# Mutating a helical minibinder against a *Clostridioides difficile* peptidoglycan-binding domain

The binder covered a target surface made up of a helix near the C-terminus, where arginines lie among leucines and small residues, and a neighbouring strand and loop near the N-terminus. The target was a peptidoglycan-binding domain-containing protein from *Clostridioides difficile*, possibly a single domain of it.

Target sequence: IIRYKKGYVFEVTGPKSYTLNVSNTVVGYNRVESGNPVHLVQLLCRTLDGSSIDDDSEFGPATYNAVKSLQGRLGLTRDGIVGRSHLASCRRALLEKRLSH

Starting binder, 92 residues: DVVVDRAAYTDADDYFRAVVARFTRARNRYRAMGRYPRLVRQIQEIIEVIRDGYNMYRASQNGGDYSADDFMNEAALLGQFLRRLVRQAEAQ

Here is the predicted structure of the unmutated complex.
Amino acid sequence: IIRYKKGYVFEVTGPKSYTLNVSNTVVGYNRVESGNPVHLVQLLCRTLDGSSIDDDSEFGPATYNAVKSLQGRLGLTRDGIVGRSHLASCRRALLEKRLSH
Amino acid sequence: DVVVDRAAYTDADDYFRAVVARFTRARNRYRAMGRYPRLVRQIQEIIEVIRDGYNMYRASQNGGDYSADDFMNEAALLGQFLRRLVRQAEAQ
């Protein structure tokens, strides 16, 4: 489960639990390619776009393609790069999902 | 109507103020009616997310990649979403 908090802070609860501030984090090839930031990105693809990728905390071809698919859903450039604009759109989509239940 | 036309604005500060004012007036109107407690809470949550996004846009002016246009586009999308919530609440 992913909760948006404030100021690009996301809280993840599940088999892995953590809180991340991603205001200055970029996930993608030649950026952050492993660890909790990648795990968050994978969970966002699974939660917001129904992706079936593994949430193994490693940024590879499957995660890259899932990110581009989510970017298309969110109306973003499909470049596979997760920065502030991508995360802000995810934050909005998480809010919309929760408020629509 | 809760939607503030994004195309009429070039200044994110002005758009932010217009959006918050419009959403706050809507929240107050539905609260006064007394029949829409869930919608009232939803509007307040959306206002808070818009304020958070504005703060992050302001913080990014010192070298971040979250632009005035990024903020304004996200706020406009939340306005469209709120319009849907209002229509749903009134149809019940």

The binder met this surface with its second and third helices and the loop between them. All structures and binding effects described here were predicted by computation, and none was measured. Each mutant was made from the running best, initially the starting binder, and replaced it only by ranking higher.

## L77D

The L77D mutant ranked lower than the starting binder. In the binder's third helix, Leu77 had rested against target Arg92, and aspartate kept that contact while adding a salt bridge. The new charge pair may not have repaid the cost of shielding a carboxylate from water, or of putting a poor helix former in a helix.

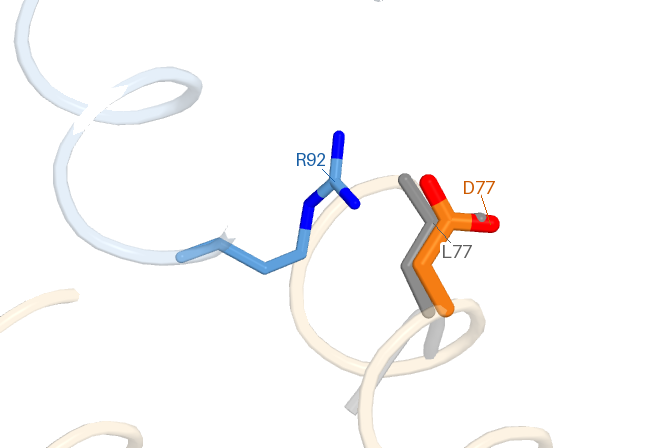
L77D beside target Arg92, with the old side chain in gray, the new one in orange and the target in blue. Here and below, any dashes link polar atoms that lie close in one sampled model; the text counts only contacts that most of the models share.

## F81K

Predicted binding was weaker with F81K. The ring of binder Phe81, in the third helix, had lain against target Glu96 and Leu99, whereas lysine hydrogen-bonded to target Ser100. Although binder Leu85 now reached Leu99, the result suggests that this patch was better covered by an aromatic ring.

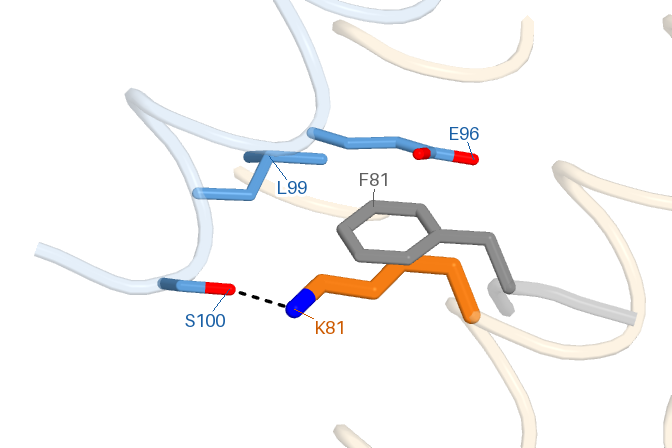
F81K with target Glu96, Leu99 and Ser100.

## D65R

D65R left the ranking about the same and was not kept. Asp65, in the binder's loop, had formed a salt bridge with target Arg84. Arginine lost it and approached the like charge of target Arg31, but its backbone hydrogen-bonded to target Ser85, perhaps in compensation.

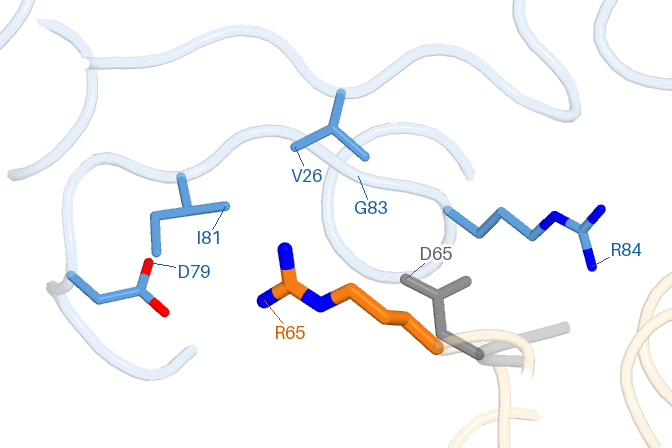
D65R with target Val26, Asp79, Ile81, Gly83 and Arg84.

## M56R

The modelled interface deteriorated with M56R. Met56, in the binder's second helix, had touched target Gly7 and Tyr8. Arginine retained only Tyr8, and binder Asp52 lost its packing against target Lys6. A long cation was probably a poor match for this already basic region.

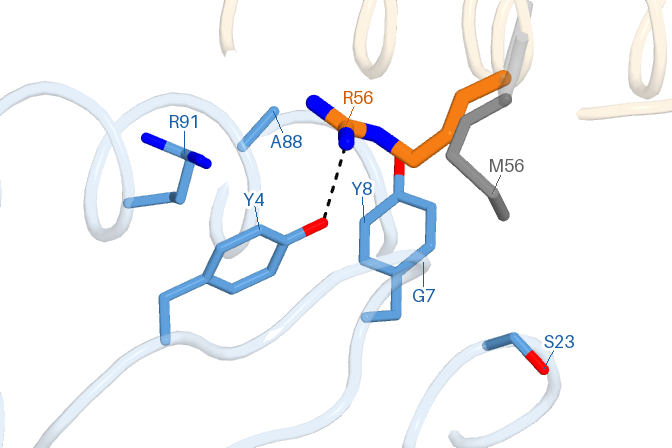
M56R among target residues including Gly7, Tyr8, Ala88 and Arg91.

## V49F

The V49F mutant was more likely to bind, by the model, and became the running best. From the binder's second helix, valine had reached only target Leu95, while phenylalanine also reached target Tyr4, Arg91 and Arg92. Arginine offers a hydrocarbon stem and a flat head to an aromatic ring, so the larger residue plausibly filled space that valine had left open. This apparently outweighed a lost contact between binder Tyr66 and target Ser85.

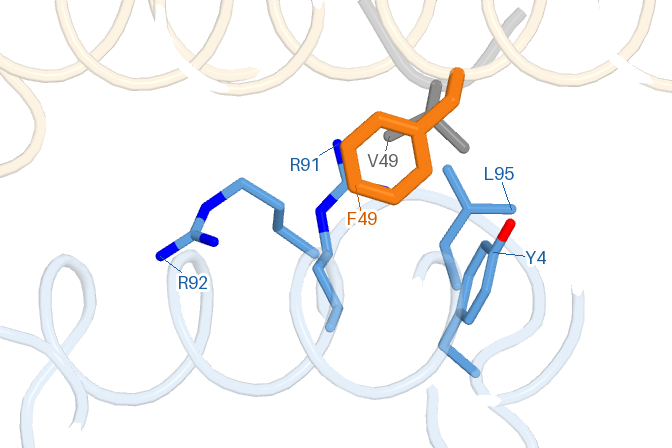
V49F with target Tyr4, Arg91, Arg92 and Leu95.

## M56I

The predicted effect of M56I was negative. In the running best, binder Met56 lay against target Gly7, Tyr8, Ala88 and Arg91, and isoleucine fell short of Ala88. Its branched shape may have fitted less easily than the flexible chain of methionine.

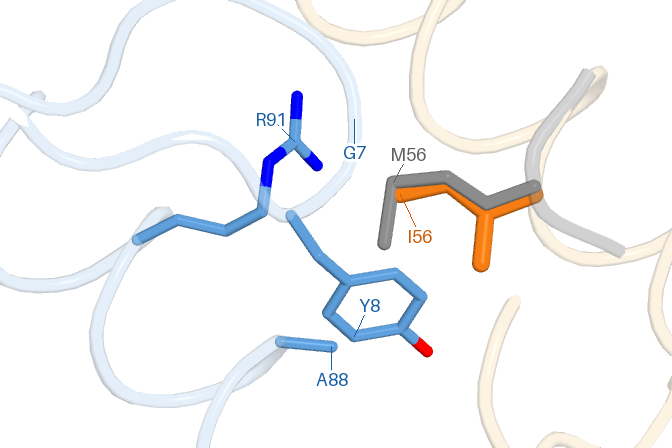
M56I with target Gly7, Tyr8, Ala88 and Arg91.

## F49V, M56L, L78M and F81L

Together, F49V, M56L, L78M and F81L made predicted binding far weaker. Binder Val49 gave up target Tyr4 and Arg92, and binder Leu56 touched only target Tyr8 and Arg84. In the third helix, Met78 and Leu81 both gained target Leu95, but Leu81 lost target Leu99. A new salt bridge from the binder's own Arg84 to target Glu96 did not rescue the mutant. Removing the aromatic rings probably contributed, although the effects could not be separated.

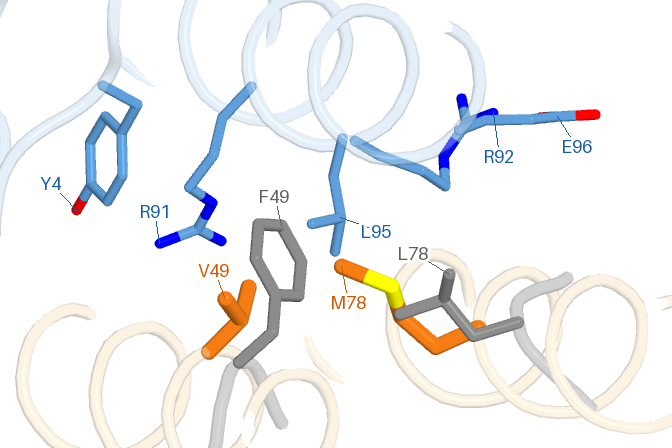
F49V and L78M with target Tyr4, Arg91, Arg92, Leu95 and Glu96.

## E74Q

With E74Q, predicted binding was essentially unchanged, and the running best stood. Glu74, in the binder's third helix, had made a hydrogen bond to target Ser89 and a salt bridge to target Arg92. Glutamine hydrogen-bonded to both, suggesting that a neutral amide could serve as well as a charge.

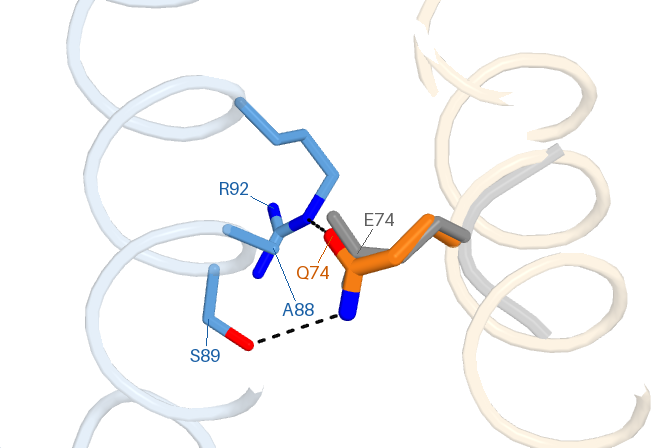
E74Q with target Ala88, Ser89 and Arg92.

## F16Y, G64E, E74N and L77R

The mutant combining F16Y, G64E, E74N and L77R ranked higher, and all four mutations were carried forward. In the binder's loop, Glu64 formed a salt bridge with target Arg84, which glycine had only grazed. Binder Asn74 hydrogen-bonded to target Ser89 and Arg92, as glutamine had. Binder Arg77 stayed against Arg92 despite their like charges and hydrogen-bonded to the backbone of target Leu74. Position 16, in the binder's first helix, made no lasting target contact as either residue. No single mutation could be credited with the gain.

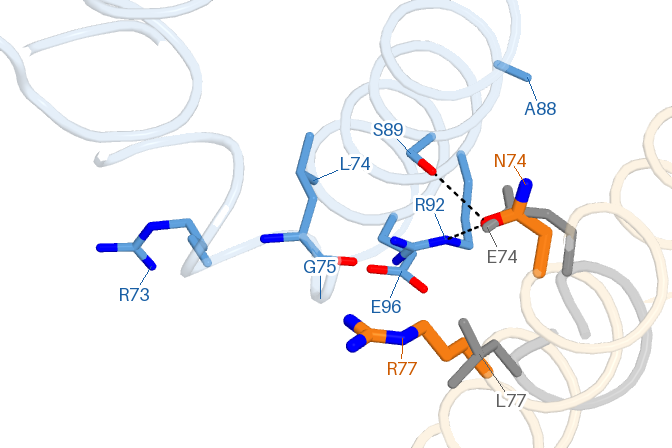
E74N and L77R among target residues including Leu74, Ser89 and Arg92.

## I46L, D52E, M56F and L78F

The modelled interface deteriorated sharply with I46L, D52E, M56F and L78F. Binder Leu46 still touched target Leu99, and binder Glu52 kept the aspartate's contacts with target Lys6, Gly7 and Arg91 while adding a hydrogen bond to target Tyr4. The visible losses lay at the new rings: Phe56 retained only target Tyr8, and Phe78 lost target Glu96. Their bulk may have been hard to accommodate, but neither was tested alone.

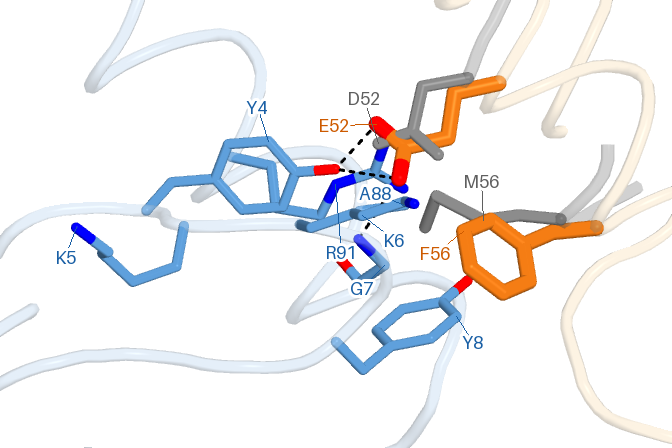
D52E and M56F among target residues including Tyr4, Lys6, Gly7, Tyr8 and Arg91.

## Q44E

By the model, Q44E made the design less likely to bind. Neither glutamine nor glutamate at this position in the binder's second helix made a persistent contact with the target, so the contacts did not explain the result.

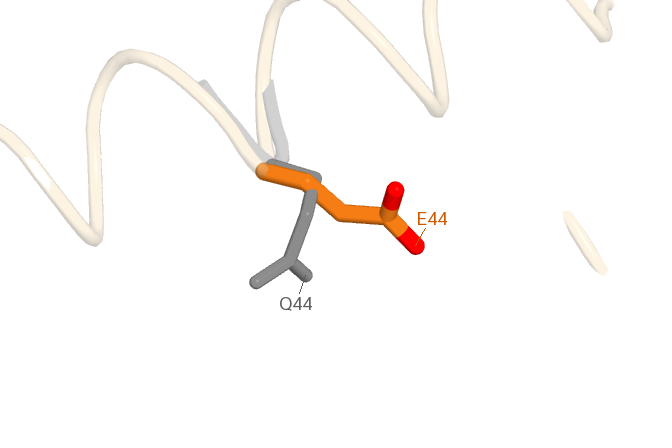
Q44E, with no target residue close enough to be drawn.

## E64T, D70Q, N74I and L85Y

The net predicted effect of E64T, D70Q, N74I and L85Y was neutral, and none was kept. Binder Thr64 lost the salt bridge to target Arg84, and binder Ile74 lay against target Ala88 and Arg92 without the amide's hydrogen bonds. Binder Gln70 kept the hydrogen bond to target Ser85. Binder Tyr85 settled against target Leu99, whose backbone lost its hydrogen bonds from binder Arg38 and Gln42. Added packing seems to have roughly balanced the lost polar contacts.

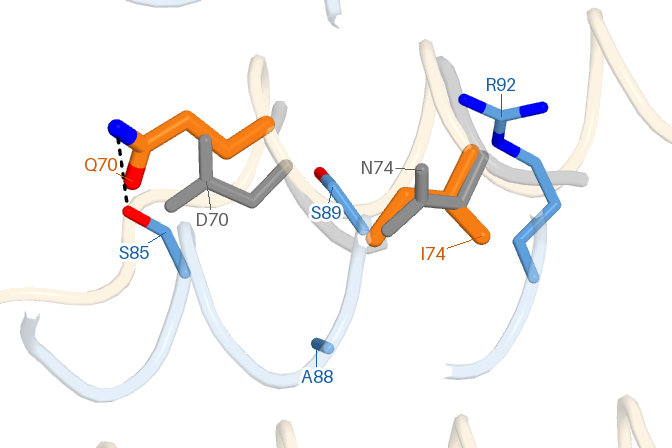
N74I and D70Q with target Ser85, Ala88, Ser89 and Arg92.

## I46L, D70R, R77F and F81Y

A mutant carrying I46L, D70R, R77F and F81Y ranked far lower. The original residues had touched target Leu74, Ser85, Arg92, Glu96 and Leu99, spanning much of the site. The mutant could not be placed reliably on the target, so there were no trustworthy new contacts to explain the drop.

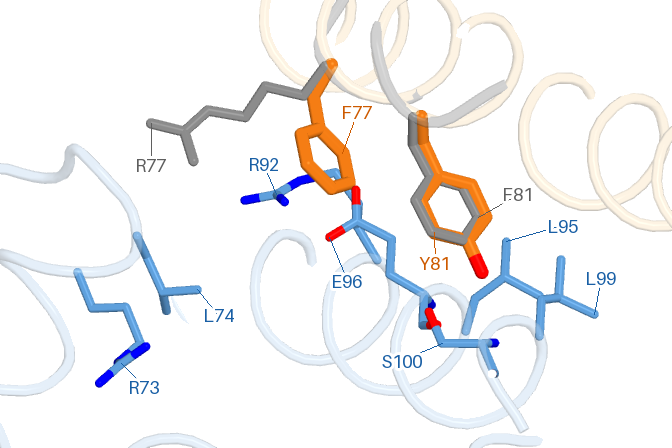
R77F and F81Y, laid onto the earlier design's pose, near target residues including Leu74, Arg92, Glu96 and Leu99.

## M56A

M56A made little difference to predicted binding, and methionine stayed. Alanine scarcely reached target Gly7, and binder Asp52 lost its contacts with target Lys6, Gly7 and Arg91. However, binder Tyr66 now lay against target Gly7 and Tyr8. A small residue may have let this neighbour fill the vacancy, which the larger replacements did not allow.

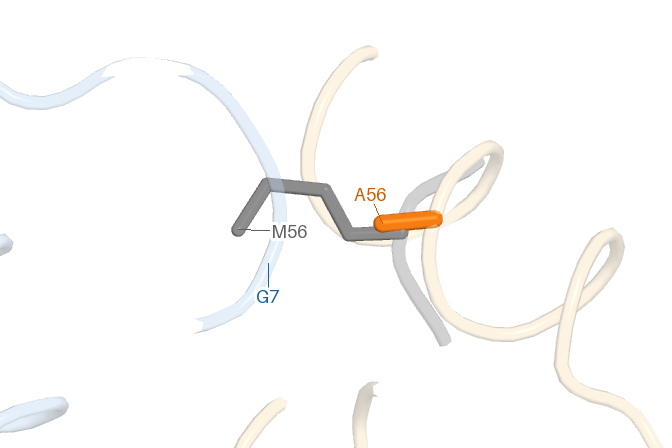
M56A beside target Gly7, with the old binder laid onto the new pose.

## R38Y, E64R, Y66K and N74P

The predicted effect of R38Y, E64R, Y66K and N74P was strongly negative. Binder Tyr38 lost the arginine's hydrogen bonds to the backbone of target Leu99 and His101. In the binder's loop, Arg64 and Lys66 gave up target Arg84 and Ala88, respectively, and in the third helix Pro74 touched target Arg92 without hydrogen bonding. Charge repulsion and a proline-distorted helix were both plausible causes, but neither was isolated.

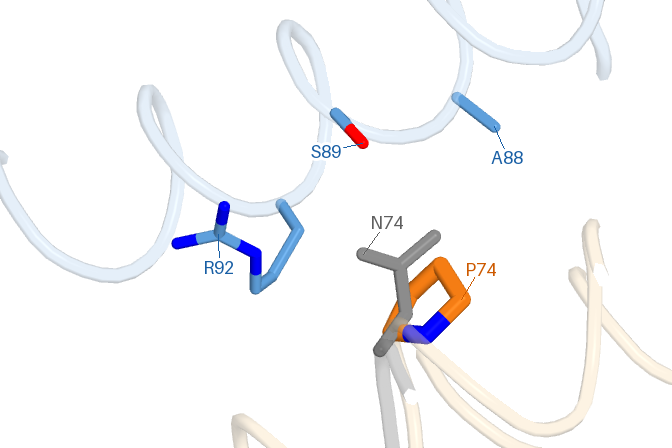
N74P with target Ala88, Ser89 and Arg92.

## A75L

Predicted binding was stronger with A75L, and this mutant became the running best. Neither residue at this third-helix position was in sustained contact with the target. Nearby, binder Tyr66 and Asp70 gained packing against target Ser85, as did binder Asn74 against target Ser89. Binder Arg38 and Arg77 lost hydrogen bonds to the backbone of target Leu99 and Leu74, respectively, and binder Leu78 lost target Glu96. Leucine may have adjusted how the binder's helices sat together, though these mixed changes did not establish a cause.

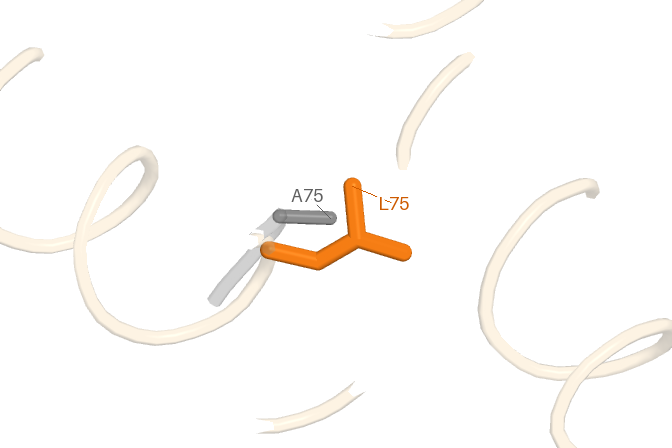
A75L, with no target residue near enough to be shown.

## E45V

The E45V mutant ranked about level with the running best and was not adopted. Glu45, in the binder's second helix, had touched target Leu95 and formed a salt bridge with target Arg98, whereas valine only brushed them. Gains in the loop, including a salt bridge from binder Glu64 to target Arg31, may have offset the loss.

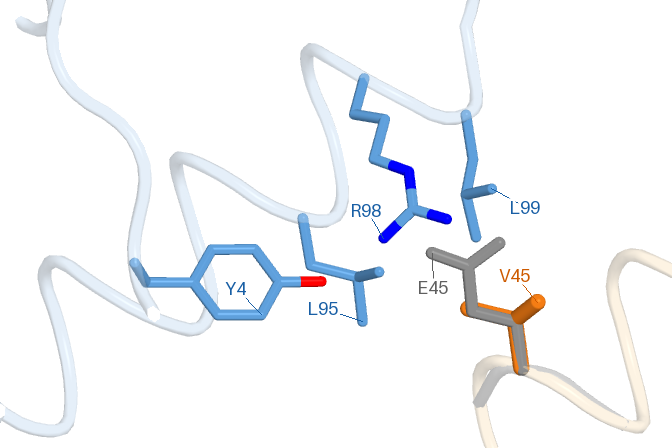
E45V with target Tyr4, Leu95, Arg98 and Leu99.

## The final design and what the target favors

The best design overall carried F16Y, V49F, G64E, E74N, A75L and L77R. It ranked far higher than the starting binder, and its interface was predicted with confidence.

Final sequence: DVVVDRAAYTDADDYYRAVVARFTRARNRYRAMGRYPRLVRQIQEIIEFIRDGYNMYRASQNGEDYSADDFMNNLARLGQFLRRLVRQAEAQ

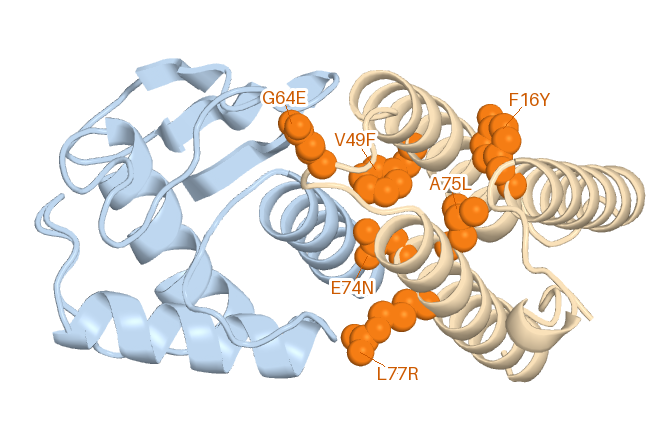
The final complex, with the target in pale blue, the binder in pale orange and the side chains that differ from the start as orange spheres.

The predictions favored a nonpolar core on the binder, built around Phe49 against target Tyr4, Arg91, Arg92 and Leu95. Binder Ile46 and Phe81 covered target Leu99, binder Leu78 met Arg92, and the flexible Met56 fitted beside target Gly7 and Tyr8. Leucine was also preferred to alanine at binder position 75, outside the contact surface.

Around this core, the favored design had Asp52 paired with target Arg91, and Asp65, Tyr66 and Asp70 gathered around target Arg84 and Ser85. A neutral amide at binder position 74 sufficed for target Ser89 and Arg92, while binder Arg77 finally reached the backbone of target Arg73. Individual salt bridges seemed less important, since those from binder positions 45, 65 and 74 could each be removed with little predicted change.

The predictions disfavored the binder mutations F81K, L77D and Q44E, as well as arginine or isoleucine at position 56. They also weighed heavily against combinations that removed the core's aromatic rings, added rings at positions 56 and 78 or at 77, or joined a more positive loop to a proline in the third helix.